The target is alanine racemase from Clostridium: MKFTKIGGIPTWIQDAEYPQCPKCGEKMMFVGQVSMEDLEEYGEGIYYGFICNECKIAATGYQQT

The starting design is a 90-residue minibinder: GPPPKPVAIMPVPEEELKIHKKRIVEKNGPENPGNPGQPIEKLKKKLEEEGEPEVSEEELEKLWLKLMRKMMKKIKKLRKELKKLKKKNQ

Every structure and binding outcome here comes from computer prediction, and none has been measured in the lab.

## Variant 1

We begin with Pro33Ile + Trp64Leu. The binder's Pro33, in a loop, touches target Ile9, while its Trp64, on helix 3, covers target Ile6, Val31, Gly32, Gln33 and Gly49. Predicted binding is essentially unchanged, so the starting design remains our template, the best design so far. Isoleucine keeps the loop contact, and leucine still reaches Ile6, Val31 and Gly32, suggesting that a smaller hydrophobic residue can serve here.

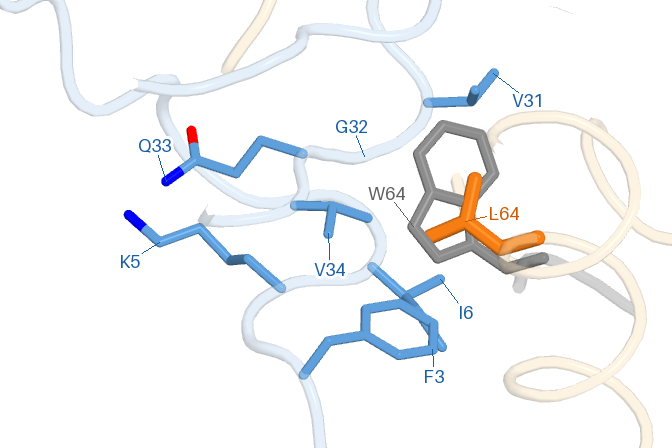
Trp64Leu near Ile6, Val31 and Gly32, with the old side chain gray, the new one orange and these target residues blue. Here and below, any dashes link polar atoms that lie close in one sampled model; the text goes by what most predictions agree on, which may be fewer bonds.

## Variant 2

Gln38Met changes a binder loop residue lying against target Met29. Predicted binding holds level, and we keep the template. Methionine meets the same partner, so its extra hydrophobicity seems to add little.

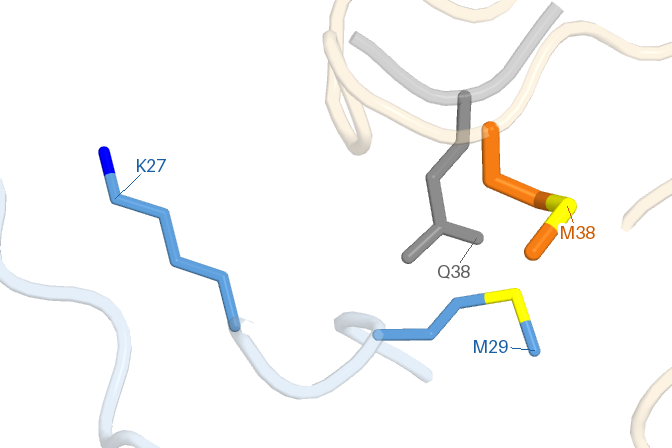
Gln38Met beside target Lys27 and Met29.

## Variant 3

Next comes Leu43Tyr + Leu65Phe. On binder helix 2, Leu43 touches target Met29; Leu65, on helix 3, has no consistent partner. The pair makes no real difference to predicted binding and is set aside. Tyrosine adds target Asn53 and phenylalanine finds Thr4, but contacts with target Ile9 and Met36 disappear, perhaps offsetting the gains.

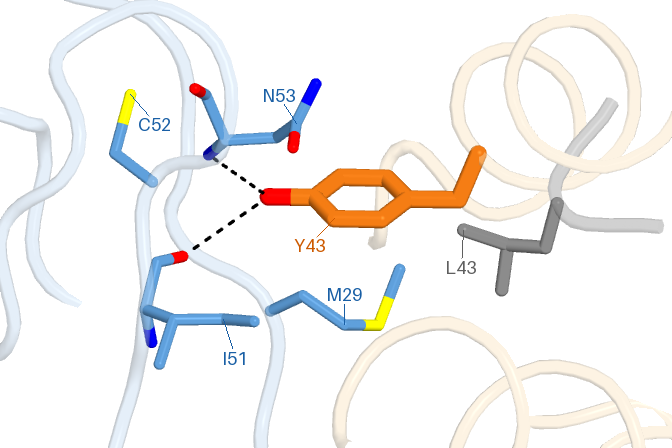
Leu43Tyr among target Met29, Ile51 and Asn53.

## Variant 4

Ile9Val + Met10Glu takes us to the binder's strand. Its Ile9 rests on target Pro22 and Ile57, and its Met10 shares a backbone hydrogen bond with target Ala58. This variant is predicted to strengthen binding and becomes the template. Glutamate preserves the backbone bond, while valine only grazes target Pro22, Ala58 and Ala59. These contacts don't explain the gain, and we can't credit either substitution alone.

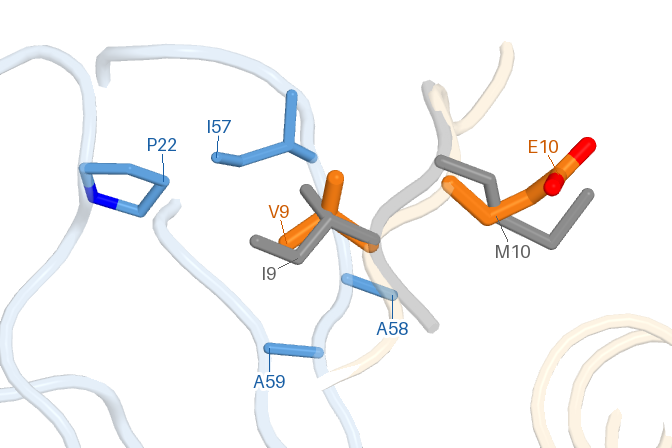
Ile9Val + Met10Glu alongside target Pro22, Ile57, Ala58 and Ala59.

## Variant 5

Now consider Val12Tyr + Leu17Asn. The binder's loop residue Val12 bonds backbone to backbone with target Lys56 and touches Ile57 and Ala58. Its Leu17, on helix 1, meets target Ile51, Asn53 and Lys56. Predicted binding is greatly reduced, and the template stays. The binder can't be placed reliably, so we can only infer a cause: tyrosine may crowd the paired backbones, or asparagine may forfeit hydrophobic packing.

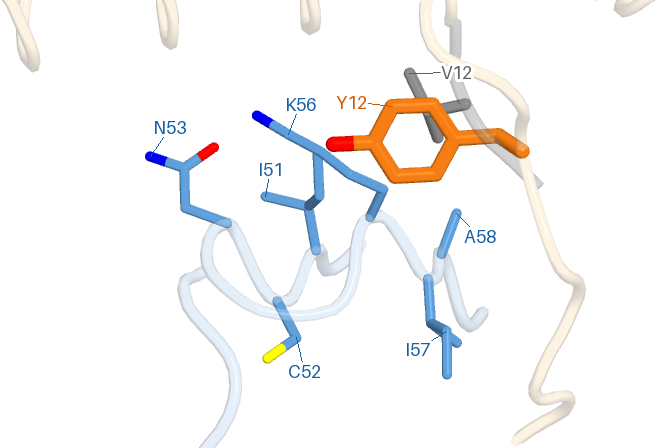
Val12Tyr near target Lys56, Ile57 and Ala58.

## Variant 6

Pro33Val + Met72Gln replaces the proline beside target Ile9 and a helix 3 methionine touching target Val34, Met36 and Tyr47. Together they are predicted to weaken binding sharply, so we keep neither. No dependable bound structure emerges. Since the loop accepts isoleucine in variant 1, I suspect the polar glutamine on a hydrophobic patch, though it isn't tested alone.

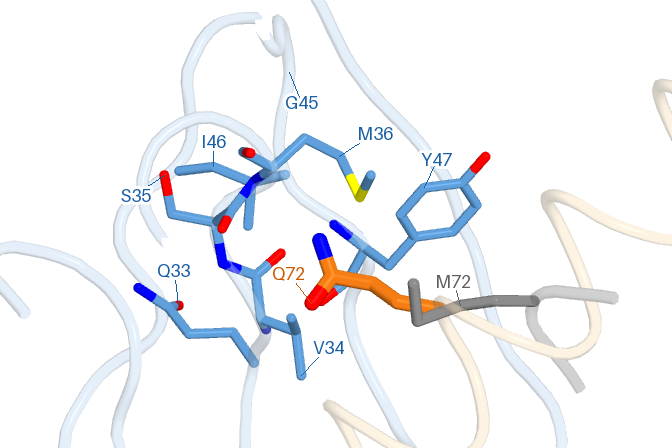
Met72Gln overlaid on the template's pose, near target Val34, Met36 and Tyr47.

## Variant 7

In Ala8Trp + Trp64Tyr, the binder's loop alanine starts out backbone-bonded to target Thr60, and its tryptophan covers target Ile6, Val31, Gly32 and Gly49. We see a large reduction in predicted binding and retain the template. The binding geometry is uncertain. Bulk at position 8 could disturb the backbone pairing, or tyrosine's hydroxyl could suit the nonpolar patch poorly.

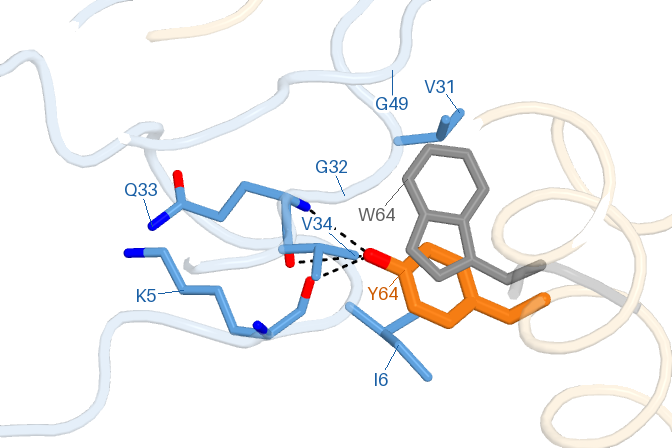
Trp64Tyr with target Ile6, Val31, Gly32 and Gly49.

## Variant 8

Trp64Asn + Met71Thr changes that same tryptophan and, farther along helix 3, a methionine lying across target Ala58, Ala59 and Thr60. Predicted binding is reduced, and the template stands. We have no trustworthy view of the new contacts, but both replacements are shorter and more polar, and probably cover the target's strands less well.

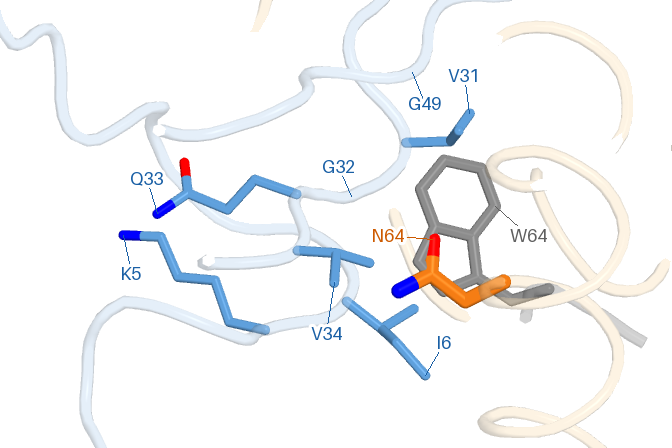
Trp64Asn near target Ile6, Val31 and Gly49.

## Variant 9

What about Asn28Tyr + Pro36Val? Binder Asn28, on helix 1, hydrogen-bonds to the backbone of target Gly8, and the loop's Pro36 leans on target Tyr18. The pair is predicted to weaken binding greatly and is dropped. The complex has no well-defined arrangement; losing either the hydrogen bond or proline's rigidity might be responsible.

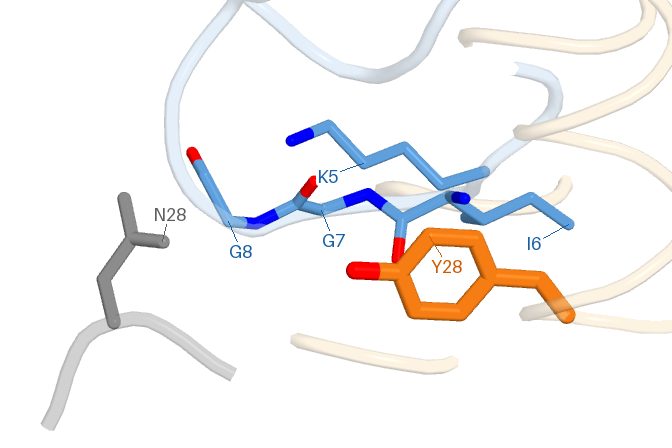
Asn28Tyr superimposed on the template's pose, beside target Ile6, Gly7 and Gly8.

## Variant 10

Met71Leu + Ile75Tyr returns us to helix 3. The methionine spans target Ala58, Ala59 and Thr60, and the isoleucine touches target Tyr47 and Thr60. Predicted binding is greatly improved, making this the template. Both new residues keep those partners, and tyrosine also reaches target Tyr62, although binder Lys76 loses its salt bridge to target Glu40. Broader aromatic packing is a plausible reason, but leucine may contribute too.

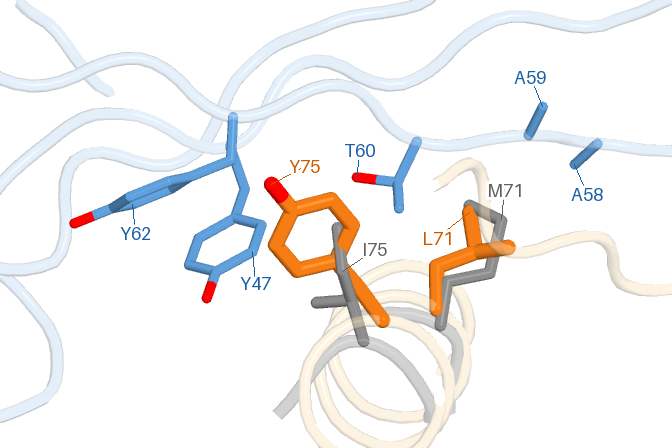
Met71Leu + Ile75Tyr facing target Tyr47, Ala58, Thr60 and Tyr62.

## Variant 11

Asn35Val replaces a binder loop residue that touches target Met29 and Phe30 and hydrogen-bonds to the latter's backbone. The substitution is predicted to weaken binding, so we leave it behind. Valine retains only Met29, which binder Gln38 no longer touches. Valine's side chain cannot hydrogen-bond, which likely costs the loop an anchor.

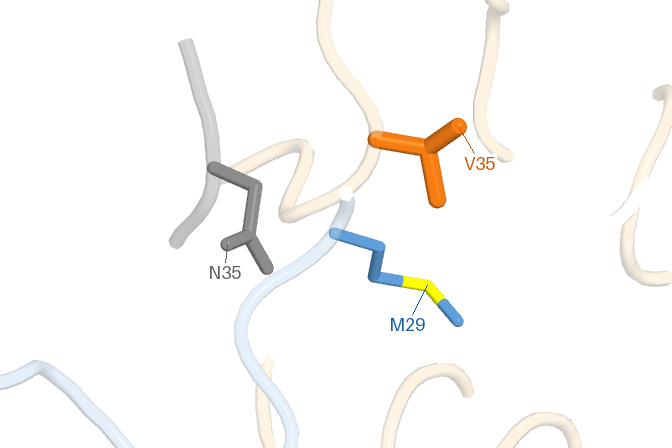
Asn35Val beside target Met29, with the old binder laid onto the new pose.

## Variant 12

His20Phe alters a helix 1 residue resting on target Val31. Predicted binding is improved, and this variant becomes the template. Phenylalanine has the same partner, and its nonpolar ring probably matches valine's methyl groups better than polar histidine does.

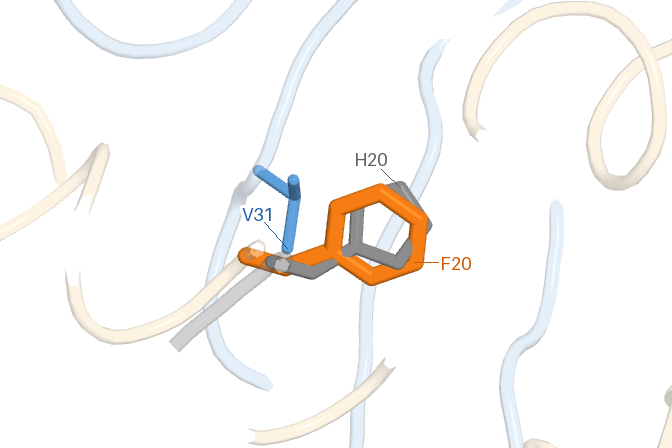
His20Phe next to target Val31.

## Variant 13

Now take Lys21Ile + Trp64Thr. The helix 1 lysine hydrogen-bonds to target Asn53, and the tryptophan covers the patch around target Ile6 and Val31. With predicted binding reduced, we keep the template. Isoleucine touches target Met29, Ile51 and Asn53 without the hydrogen bond, and threonine reaches only Ile6. The added packing apparently can't repay those losses.

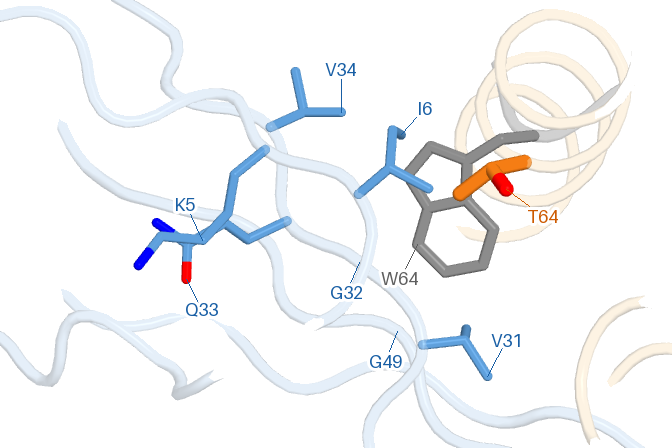
Trp64Thr with target Ile6, Val31, Gly32 and Gly49.

## Variant 14

Leu71Tyr + Met72Arg changes neighbors on helix 3: leucine over target Ala58, Ala59 and Thr60, and methionine against target Tyr47. Predicted binding is sharply reduced, and neither is kept. Tyrosine misses Ala59, while arginine keeps Tyr47 and adds target Leu39. Binder Leu67 and Tyr75 lose Ala58 and Thr60 respectively, suggesting that added bulk or charge unsettles the helix.

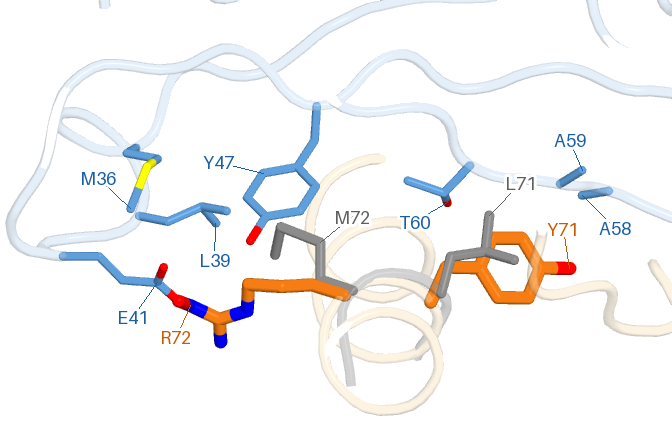
Leu71Tyr + Met72Arg near target Leu39, Tyr47, Ala58 and Thr60.

## Variant 15

Val12Ile enlarges the loop residue that bonds to target Lys56 and touches Ile57 and Ala58. Predicted binding stays about the same, so valine remains. Isoleucine preserves the backbone bond and trades packing against Ala58 for Lys56, apparently an even exchange.

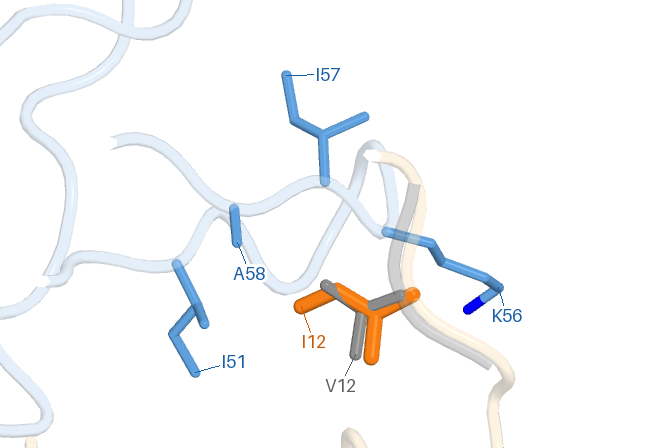
Val12Ile beside target Lys56, Ile57 and Ala58.

## Variant 16

Pro33Ser + Leu71Arg replaces the loop proline, now just brushing target Ile9, and the helix 3 leucine over target Ala58 through Thr60. This is predicted to weaken binding severely, and the template holds. Serine skims target Tyr18, arginine retains only Thr60, and binder Lys21 loses its hydrogen bond to target Asn53. A long, charged side chain probably suits the alanine surface poorly, though serine may share the blame.

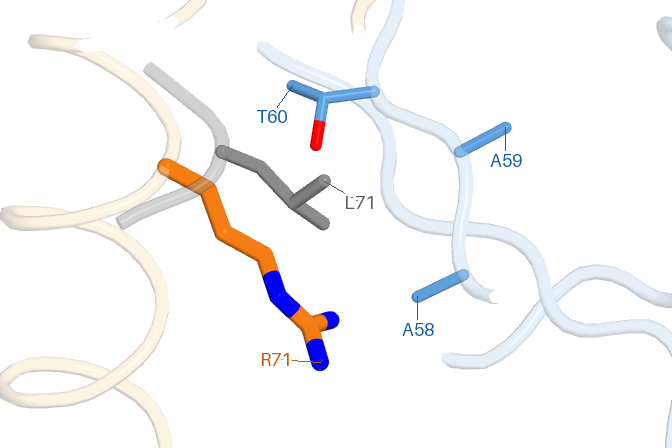
Leu71Arg with target Ala58, Ala59 and Thr60.

## Variant 17

Val12Arg revisits the binder loop beside target Lys56, Ile57 and Ala58. The reduction in predicted binding is large, and we keep valine. The binder's placement is unresolved. With isoleucine tolerated and the tyrosine-containing variant faring badly, space may be limited here, and Lys56 could also repel arginine.

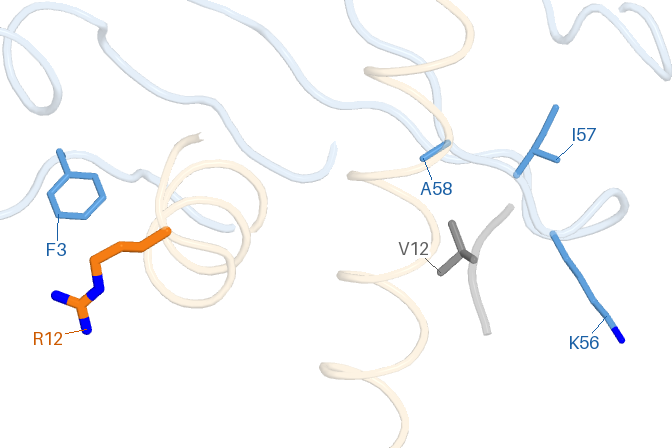
Val12Arg overlaid on the template's pose, near target Lys56, Ile57 and Ala58.

## Variant 18

Pro33Val + Asn35Leu changes two loop residues: the proline grazing target Ile9, and the asparagine touching target Met29 and bonded to Phe30. Predicted binding is reduced, so the template stays. Valine finds no lasting partner, and leucine only brushes target Tyr18. As with Asn35Val, the lost hydrogen bond is a likely cause.

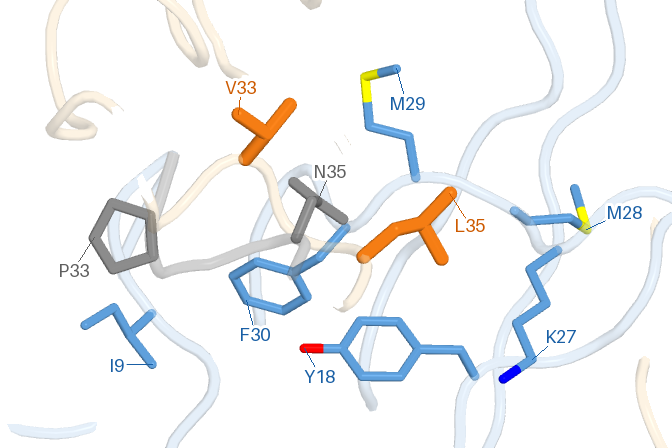
Pro33Val + Asn35Leu near target Ile9, Tyr18, Met29 and Phe30.

## What this target wants

The best design is variant 12, carrying Ile9Val + Met10Glu + His20Phe + Met71Leu + Ile75Tyr, with predicted binding greatly improved over the start.

Here is its sequence: GPPPKPVAVEPVPEEELKIFKKRIVEKNGPENPGNPGQPIEKLKKKLEEEGEPEVSEEELEKLWLKLMRKLMKKYKKLRKELKKLKKKNQ

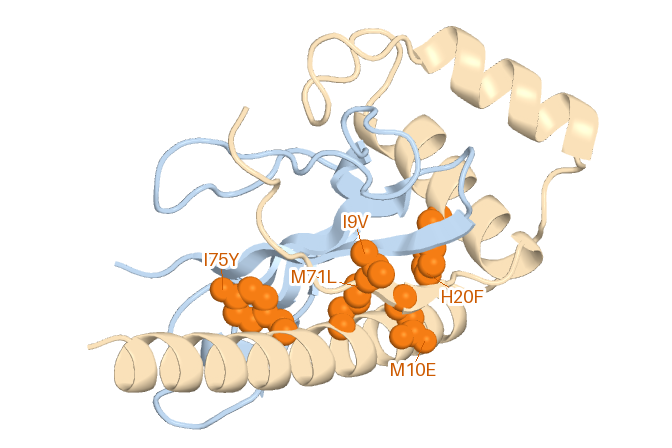
The whole final complex, with the target pale blue, the binder pale orange and side chains that differ from the start as orange spheres.

The predictions favor hydrophobic cover over the target's strands. On the binder, that means phenylalanine at 20 against target Val31, tryptophan or possibly leucine at 64 over target Ile6 and Val31, and methionine at 72 against target Tyr47. They also favor leucine at 71, across target Ala58 through Thr60, together with tyrosine at 75, reaching target Tyr47 and Tyr62.

Around that core, they favor keeping the hydrogen bonds. The backbones of binder Glu10, favored together with Val9, and Val12 pair with target Ala58 and Lys56. Binder Asn35 holds the backbone of target Phe30, and binder Lys21 and Asn28 may matter similarly, though neither is tested alone.

To preserve predicted binding, keep binder position 12 compact and hydrophobic, and avoid swapping Asn35 for a nonpolar residue. With less certainty, because the evidence comes from paired substitutions, avoid small polar residues at 64 and polar, charged or bulkier ones at 71 and 72.